Client: A phenylalanine on a strand of lipoate--protein ligase sits in the site I am interested in. What does a nanobody need to bind there?

The target sequence is MHGEYKVPGGKLVVADLRVHNGLLTDVRISGDFFLEPPEALDAINHALSGLPAEADEAQLSEAVARALPADAELFGFSPDAVAVVVRRALA

The starting nanobody is EVQLVESGGGLVQPGRSLTLSCAASGFSVSDYNLGWYRQAPGKQRELVAAIIEDETYDADSVKGRFTISRDNAKNSIYLQMNSLRPEDTALYYCAAQRSMGPYVLYWGQGTQVTVSS

This is the structural model for those sequences.
């Protein structure tokens, strides 16, 4: 399943994922953005995997925000943007 | 051979301004996402400013004080640093990043900025 979101005032965010037994699996977030440290991307993917496929944007965004290191730098996207793109991939 | 060469660092007083330059060779700056990073002794590396396509970004720690820019004709990247503070003291690196990923492909050697009375 595939979703794309061009963040207003931001950049392209892409989600590729699967759903198994009603749960998100094999989540891969990518896009045209800066993320420091780059290992935080694995934390985002892990936090989204195992969530219910019916999770709303607020639940998805909060899971992403909790997974990020406190000093992470996100340029061109946000936890909200990740939530949008995941819902688009599921649509 | 790909190179990124920073210049313009030095010792400056608090409240002053400084412009860093980064000359690129071996690739076109117009084809990459571009960033400035800094690292102070004993601290983690920090992304302070970036250009992605035509949009610029700055970190909260430097919000409104630092501006990244690009000159495609000179194949160069700049960092304008205003209202400098002692906590801005660091080694500053320019960087070029591949599209569709968070990993820097090319790093400069860095230029030292020291903000002190």
């Amino acid at each position: 399943m595939h979703g794309e979101y061009k963040v207003p005032g931001g950049k392209l965010v892409v989600a590729d994922l699967r759903v198994h037994n009603g749960l998100l699996t094999d989540v891969r977030i990518s896009g045209d953005f800066f993320l420091e440290p780059p290992e935080a991307l694995d934390a985002i993917n892990h936090a989204l995997s195992g969530l219910p496929a019916e999770a709303d944007e607020a639940q998805l965004s909060e899971a992403v925000a909790r997974a990020l290191p406190a000093d992470a730098e996100l340029f061109g996207f946000s936890p909200d943007a990740v939530a949008v793109v995941v819902r688009r991939a599921l649509a | 051979e790909v190179q990124l060469v920073e210049s313009g660092g030095g010792l400056v007083q608090p409240g002053r301004s400084l412009t860093l330059s980064c000359a690129a060779s071996g690739f076109s700056v117009s084809d990459y996402n571009l960033g400035w990073y800094r690292q102070a002794p004993g601290k983690q590396r920090e992304l302070v400013a970036a250009i992605i396509e035509d949009e610029t970004y700055d970190a909260d720690s430097v919000k409104g004080r630092f501006t990244i820019s690009r000159d495609n004709a000179k194949n160069s990247i700049y960092l304008q640093m205003n209202s400098l503070r002692p906590e801005d003291t660091a080694l500053y690196y320019c960087a070029a990043q591949r599209s569709m990923g968070p990993y820097v492909l090319y790093w400069g050697q860095g230029t030292q900025v020291t903000v002190s009375s």

Consultant: That is target F34. The site also includes aromatic F75, charged K11, D32 and E36, and helical P38 and L41. All the structures and binding effects I describe are computed, and none is measured. Numbering runs sequentially along each chain, without an antibody scheme.

Client: Take I51L in the binder's CDR2. The isoleucine only grazes target F34.

Consultant: Predicted affinity decreases, and the mutant cannot be placed reliably on the target. So slight a contact does not explain the loss. The start remains the working design, our basis for comparison until something outranks it.

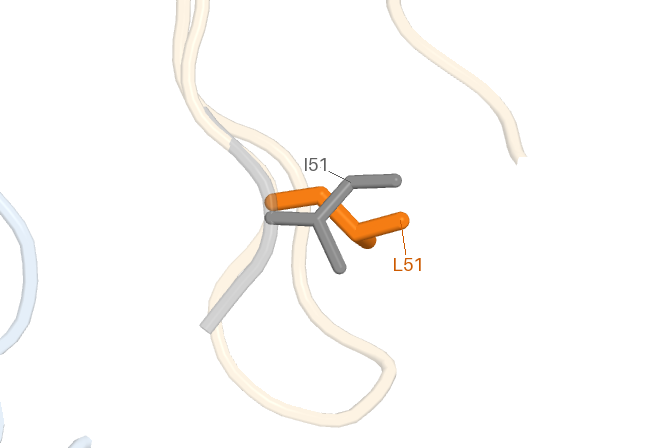
The I51L swap, with the old side chain gray and the new one orange; target residues, blue in close-ups, are too distant to appear here. Only one of the repeated predictions is pictured each time, with dashes for its possible hydrogen bonds; the description keeps to bonds found in a majority of the models.

Client: What about I52Q? Binder I52 lies against target K11, D32, F33, F34 and F75, with a backbone hydrogen bond to K11.

Consultant: The modelled interaction gets weaker, and the binding geometry becomes uncertain. A polar amide is probably a poor substitute for branched hydrocarbon among those aromatic residues.

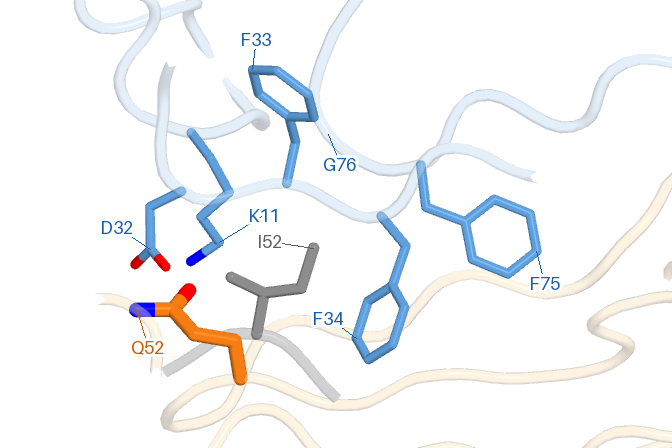
I52Q overlaid on the earlier design's pose, with target K11, D32, F33, F34, F75 and G76.

Client: In CDR3, P102 rests on target L41. How does P102A fare?

Consultant: It is a predicted loss, with no dependable model of the complex. Alanine offers less nonpolar surface to L41, and it may also loosen the loop.

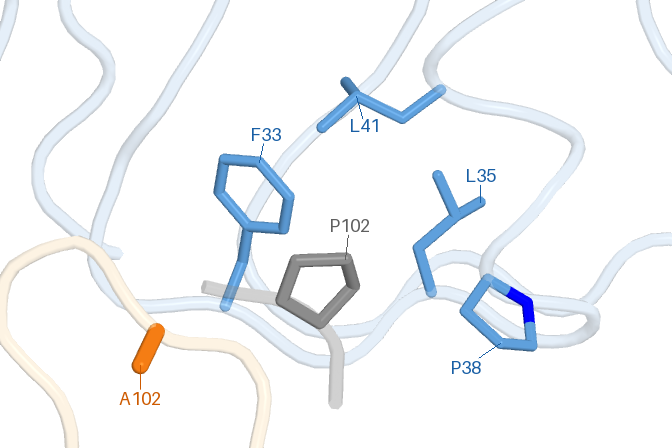
P102A overlaid on the earlier design's pose, near target F33, L35, P38 and L41.

Client: And Y57L? That CDR2 tyrosine covers target K11, F75 and G76.

Consultant: Computed binding goes down. The leucine's contacts are uncertain, but a flat ring plausibly spans this patch better than a shorter, branched side chain.

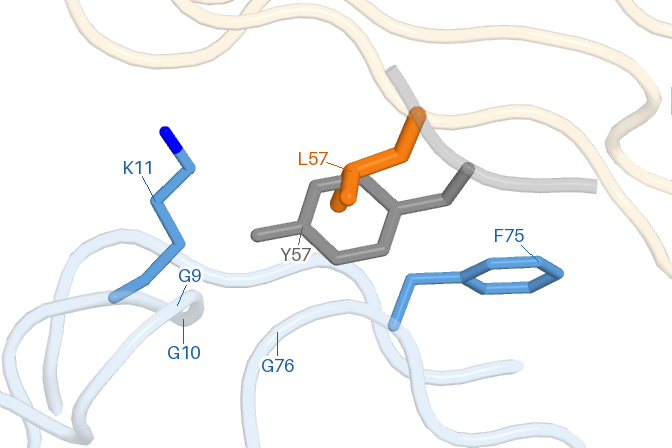
Y57L beside target G9, G10, K11, F75 and G76.

Client: Suppose CDR2 takes E53D and A59Y together. E53 forms a salt bridge with target K11, close to the like-charged D32, while A59 just brushes target E73 and F75.

Consultant: The pair is predicted to be damaging, and no clear binding mode emerges. Aspartate might fall short of K11, or tyrosine might crowd its neighbors, but the two effects cannot be separated.

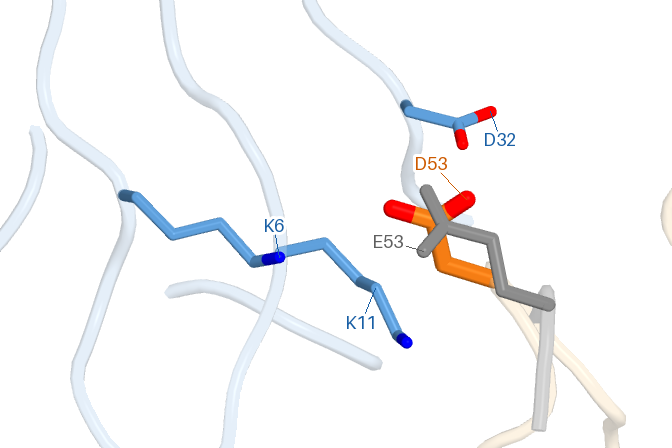
E53D overlaid on the earlier design's pose, with target K6, K11 and D32.

Client: What does A59I do alone, at that same light contact with target E73 and F75?

Consultant: It lowers predicted affinity and leaves the nanobody's placement in doubt. There may be room here only for a small side chain. The working design is still the start.

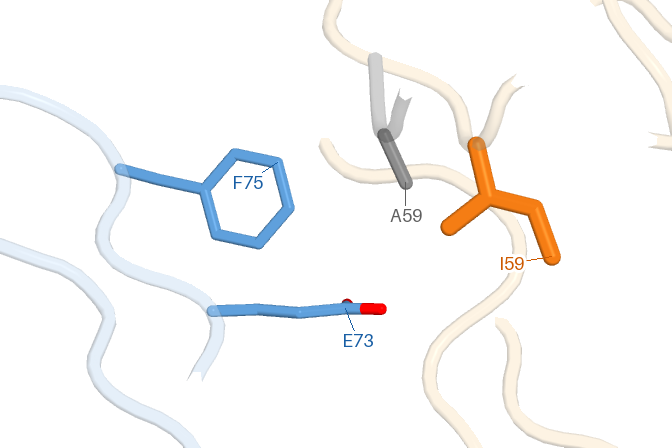
A59I next to target E73 and F75.

Client: Q97 in CDR3 hydrogen-bonds to the backbone of target F33 and leans on F34. What happens with Q97K?

Consultant: Predicted affinity increases, and this becomes the working design. Lysine keeps both contacts. Elsewhere, binder Y37 gains a hydrogen bond to target E36, and binder M100 meets target D32. A charged donor may suit the backbone carbonyl and the acidic surroundings, while lysine's hydrocarbon stem lies along F34.

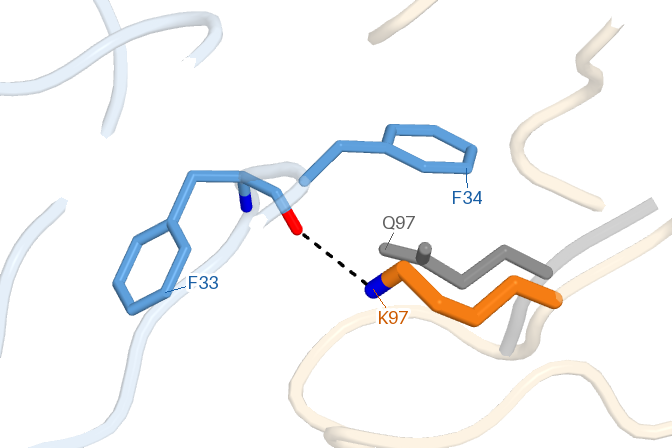
Q97K with target F33 and F34.

Client: With K97 in place, binder P102 only skims target P38 and L41. How about P102L?

Consultant: The modelled interaction gets much stronger, so L102 is carried forward. Leucine settles against both P38 and L41, although binder M100 loses touch with target V14. Given the result for alanine, the likely advantage is a nonpolar side chain long enough to reach this helical patch.

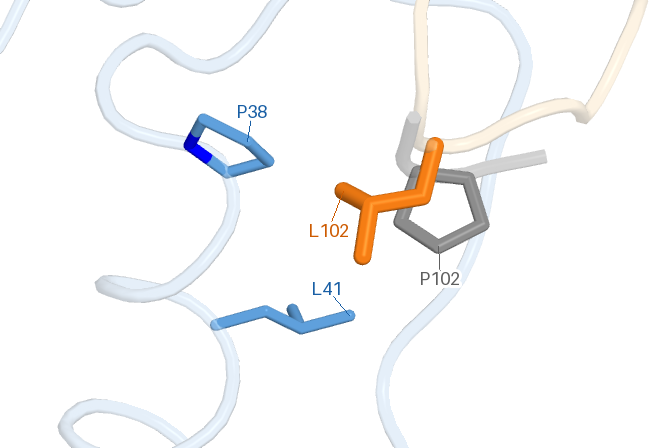
P102L with target P38 and L41.

Client: Consider E55D with Y57F in CDR2. E55 now lies against target K11 and forms a salt bridge with it, and Y57 still covers K11, F75 and G76.

Consultant: Together they give a predicted gain, and both join the working design. The new residues make the same contacts as the old, so the cause is not evident and neither swap can take the credit alone. The tyrosine hydroxyl does appear dispensable in this setting.

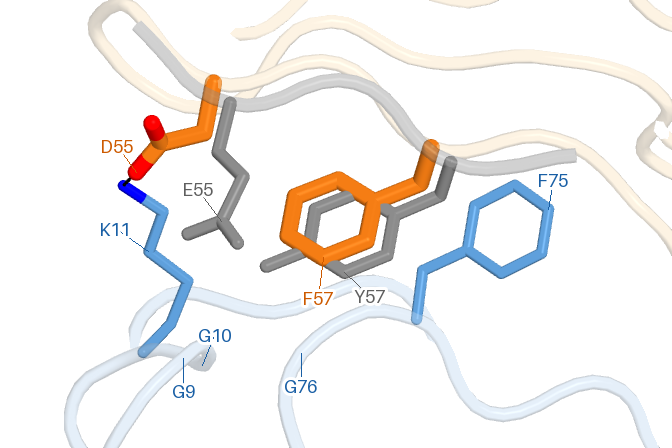
E55D and Y57F beside target G9, G10, K11, F75 and G76.

Client: What of I52R with D55N? I52 sits among target K11, D32 and the phenylalanines, and D55 pairs with the charge of K11.

Consultant: Computed binding drops sharply, with no trustworthy arrangement of the two chains. Arginine would bring bulk and positive charge into a largely nonpolar spot beside K11, while asparagine gives up a salt bridge. Either or both could be responsible.

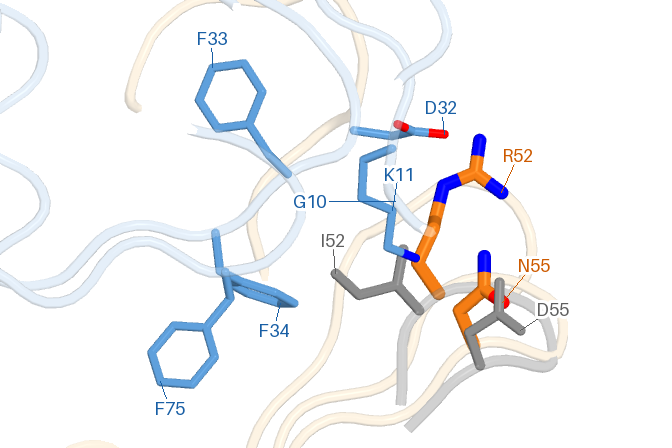
I52R and D55N with target G10, K11, D32, F33, F34 and F75.

Client: The binder's own L34, in CDR1, makes only glancing contact with target F34. Does L34N matter?

Consultant: It is predicted to be tolerated, with essentially no change, so the working design keeps leucine. Asparagine is just as peripheral, which suggests this side chain contributes little to the interface.

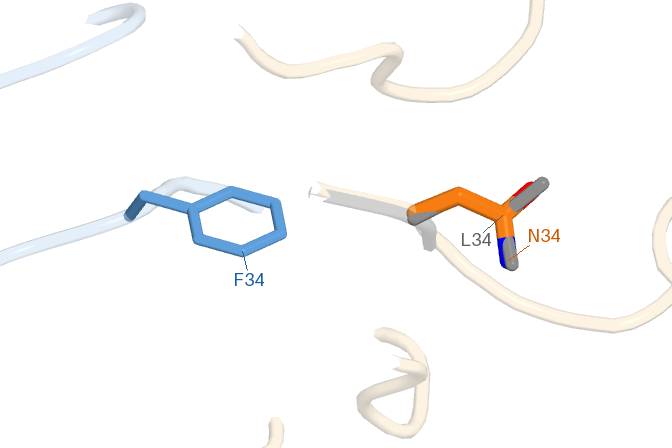
Binder swap L34N near target F34.

Client: How do N33D and M100D do together? Binder N33, in CDR1, hydrogen-bonds to target D32 and touches F34, and binder M100 rests on target G31 and D32.

Consultant: They bring a large predicted loss, and the mutant's position is unresolved. Both swaps would put negative charge near D32, so repulsion is a reasonable inference, though the share of each is unknown.

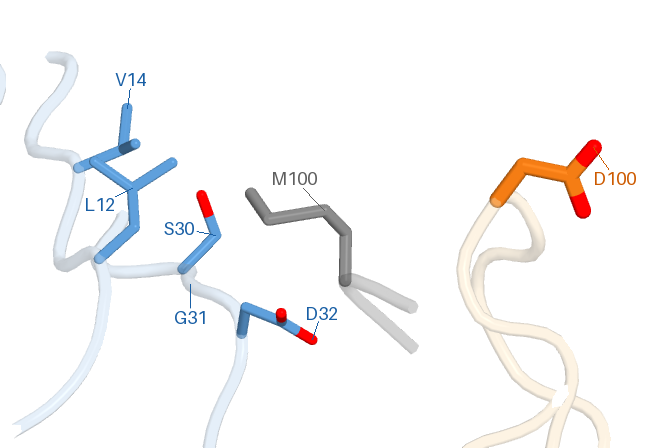
M100D overlaid on the earlier design's pose, with target L12, V14, S30, G31 and D32.

Client: And M100W alone, replacing that methionine over target G31 and D32?

Consultant: Predicted affinity holds about level, and methionine stays. Tryptophan keeps those contacts, reaches target L12, V14 and S30, and adds a backbone hydrogen bond to D32. In the framework, binder L47 gains a backbone hydrogen bond to target E73, but binder E46 approaches the same acidic residue. Gains and costs may cancel; a wider footprint need not mean tighter computed binding.

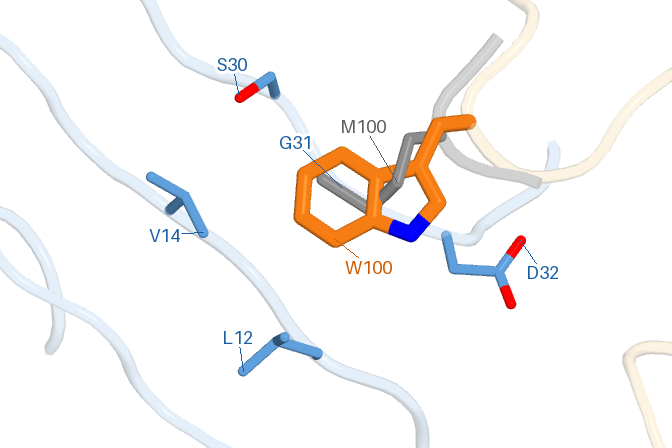
M100W with target L12, V14, S30, G31 and D32.

Client: What follows from E53K plus Y103S? E53 has its salt bridge to target K11, near D32, and Y103 in CDR3 lies on target P38.

Consultant: The modelled interaction weakens. K53 hardly reaches K11 or D32, and S103 keeps little contact with P38. Binder E46 again nears target E73, and L47 forms the backbone hydrogen bond to it. Losing the charge pair, the ring against proline, or both probably accounts for the decline.

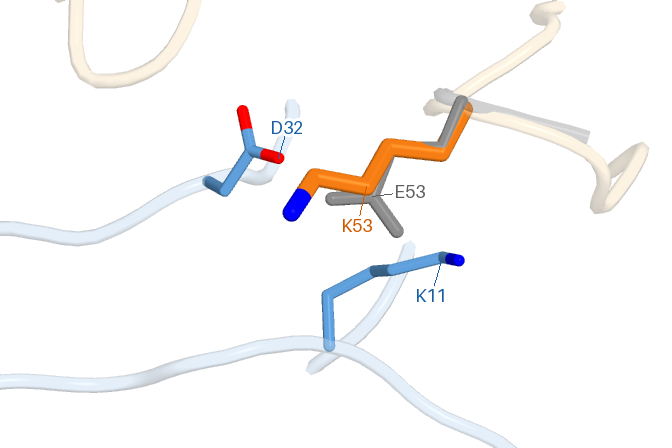
E53K near target K11 and D32.

Client: A50 in CDR2 sits against target F34 and F75. What does A50L do?

Consultant: It is predicted to be severely damaging, and the complex has no convincing geometry. Alanine seems to fill the available space already, so leucine would likely push the two rings away from the binder.

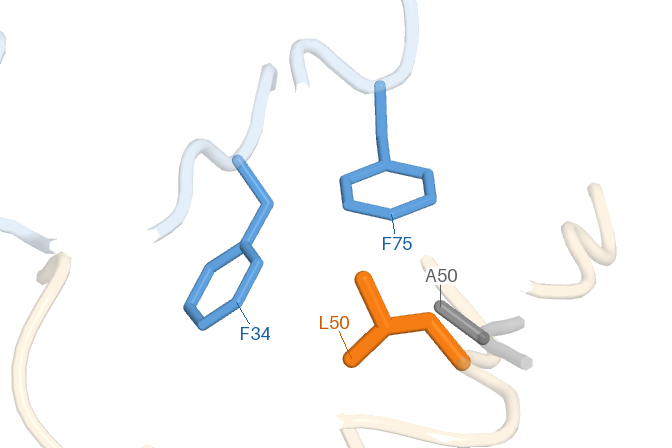
A50L with target F34 and F75.

Client: How about A59H with M100I? In the working design, A59 touches target F75, and M100 lies on target G31 and D32.

Consultant: Predicted affinity decreases steeply. H59 contacts target E73 instead of F75, while I100 keeps methionine's partners. Suspicion falls on histidine, since the other mutants with larger residues at 59 also lose ground, but a cost from isoleucine cannot be excluded.

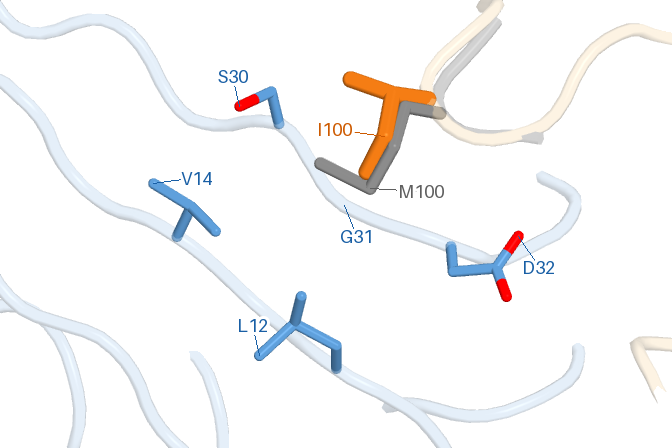
M100I beside target L12, V14, S30, G31 and D32.

Client: And E53V with M100R? These replace the glutamate paired with target K11 and the methionine on target G31 and D32.

Consultant: Computed binding goes down a long way. V53 touches K11 without a salt bridge, and R100 contacts G31 and makes a backbone hydrogen bond to D32. Binder A50 loses target F75, binder I52 loses its hydrogen bond to K11, and binder E46 nears target E73. CDR2 appears less well seated, though neither swap is isolated.

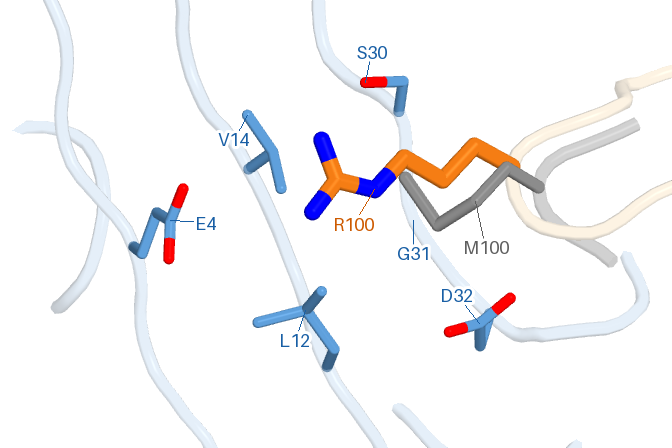
M100R with target E4, L12, V14, S30, G31 and D32.

Client: Which design ranks highest overall?

Consultant: The one carrying E55D, Y57F, Q97K and P102L. Its predicted binding is far stronger than the start's, and its interface is modelled with confidence.

Its sequence is EVQLVESGGGLVQPGRSLTLSCAASGFSVSDYNLGWYRQAPGKQRELVAAIIEDDTFDADSVKGRFTISRDNAKNSIYLQMNSLRPEDTALYYCAAKRSMGLYVLYWGQGTQVTVSS

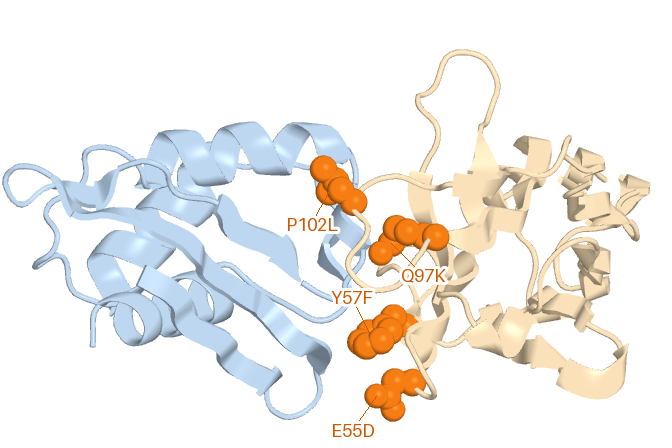
The whole final complex, with the target pale blue, the binder pale orange and the side chains that differ from the start as orange spheres.

Client: So what does this target want from a binder?

Consultant: The predictions favor a close nonpolar fit over target F34 and F75, supplied by binder L47, A50, I52 and A59, with 50 and 59 kept small. Around target K11, they favor acidic residues at binder 53 and 55 and an aromatic ring at 57, although the evidence on the acids comes from paired swaps.

In CDR3, they favor lysine at 97, bonding to the backbone of target F33, and especially leucine at 102, reaching target P38 and L41 with binder Y103 alongside. Binder N33 and S99 hydrogen-bond to target D32, and binder Y37 to target E36. Binder position 100 accepts methionine or tryptophan about equally.

They argue against bulk at binder 50 or 59, polar or charged residues at 52, leucine at 51 or 57, and alanine at 102. Less directly, they also discourage adding negative charge beside target D32 or removing the acidic partners of target K11.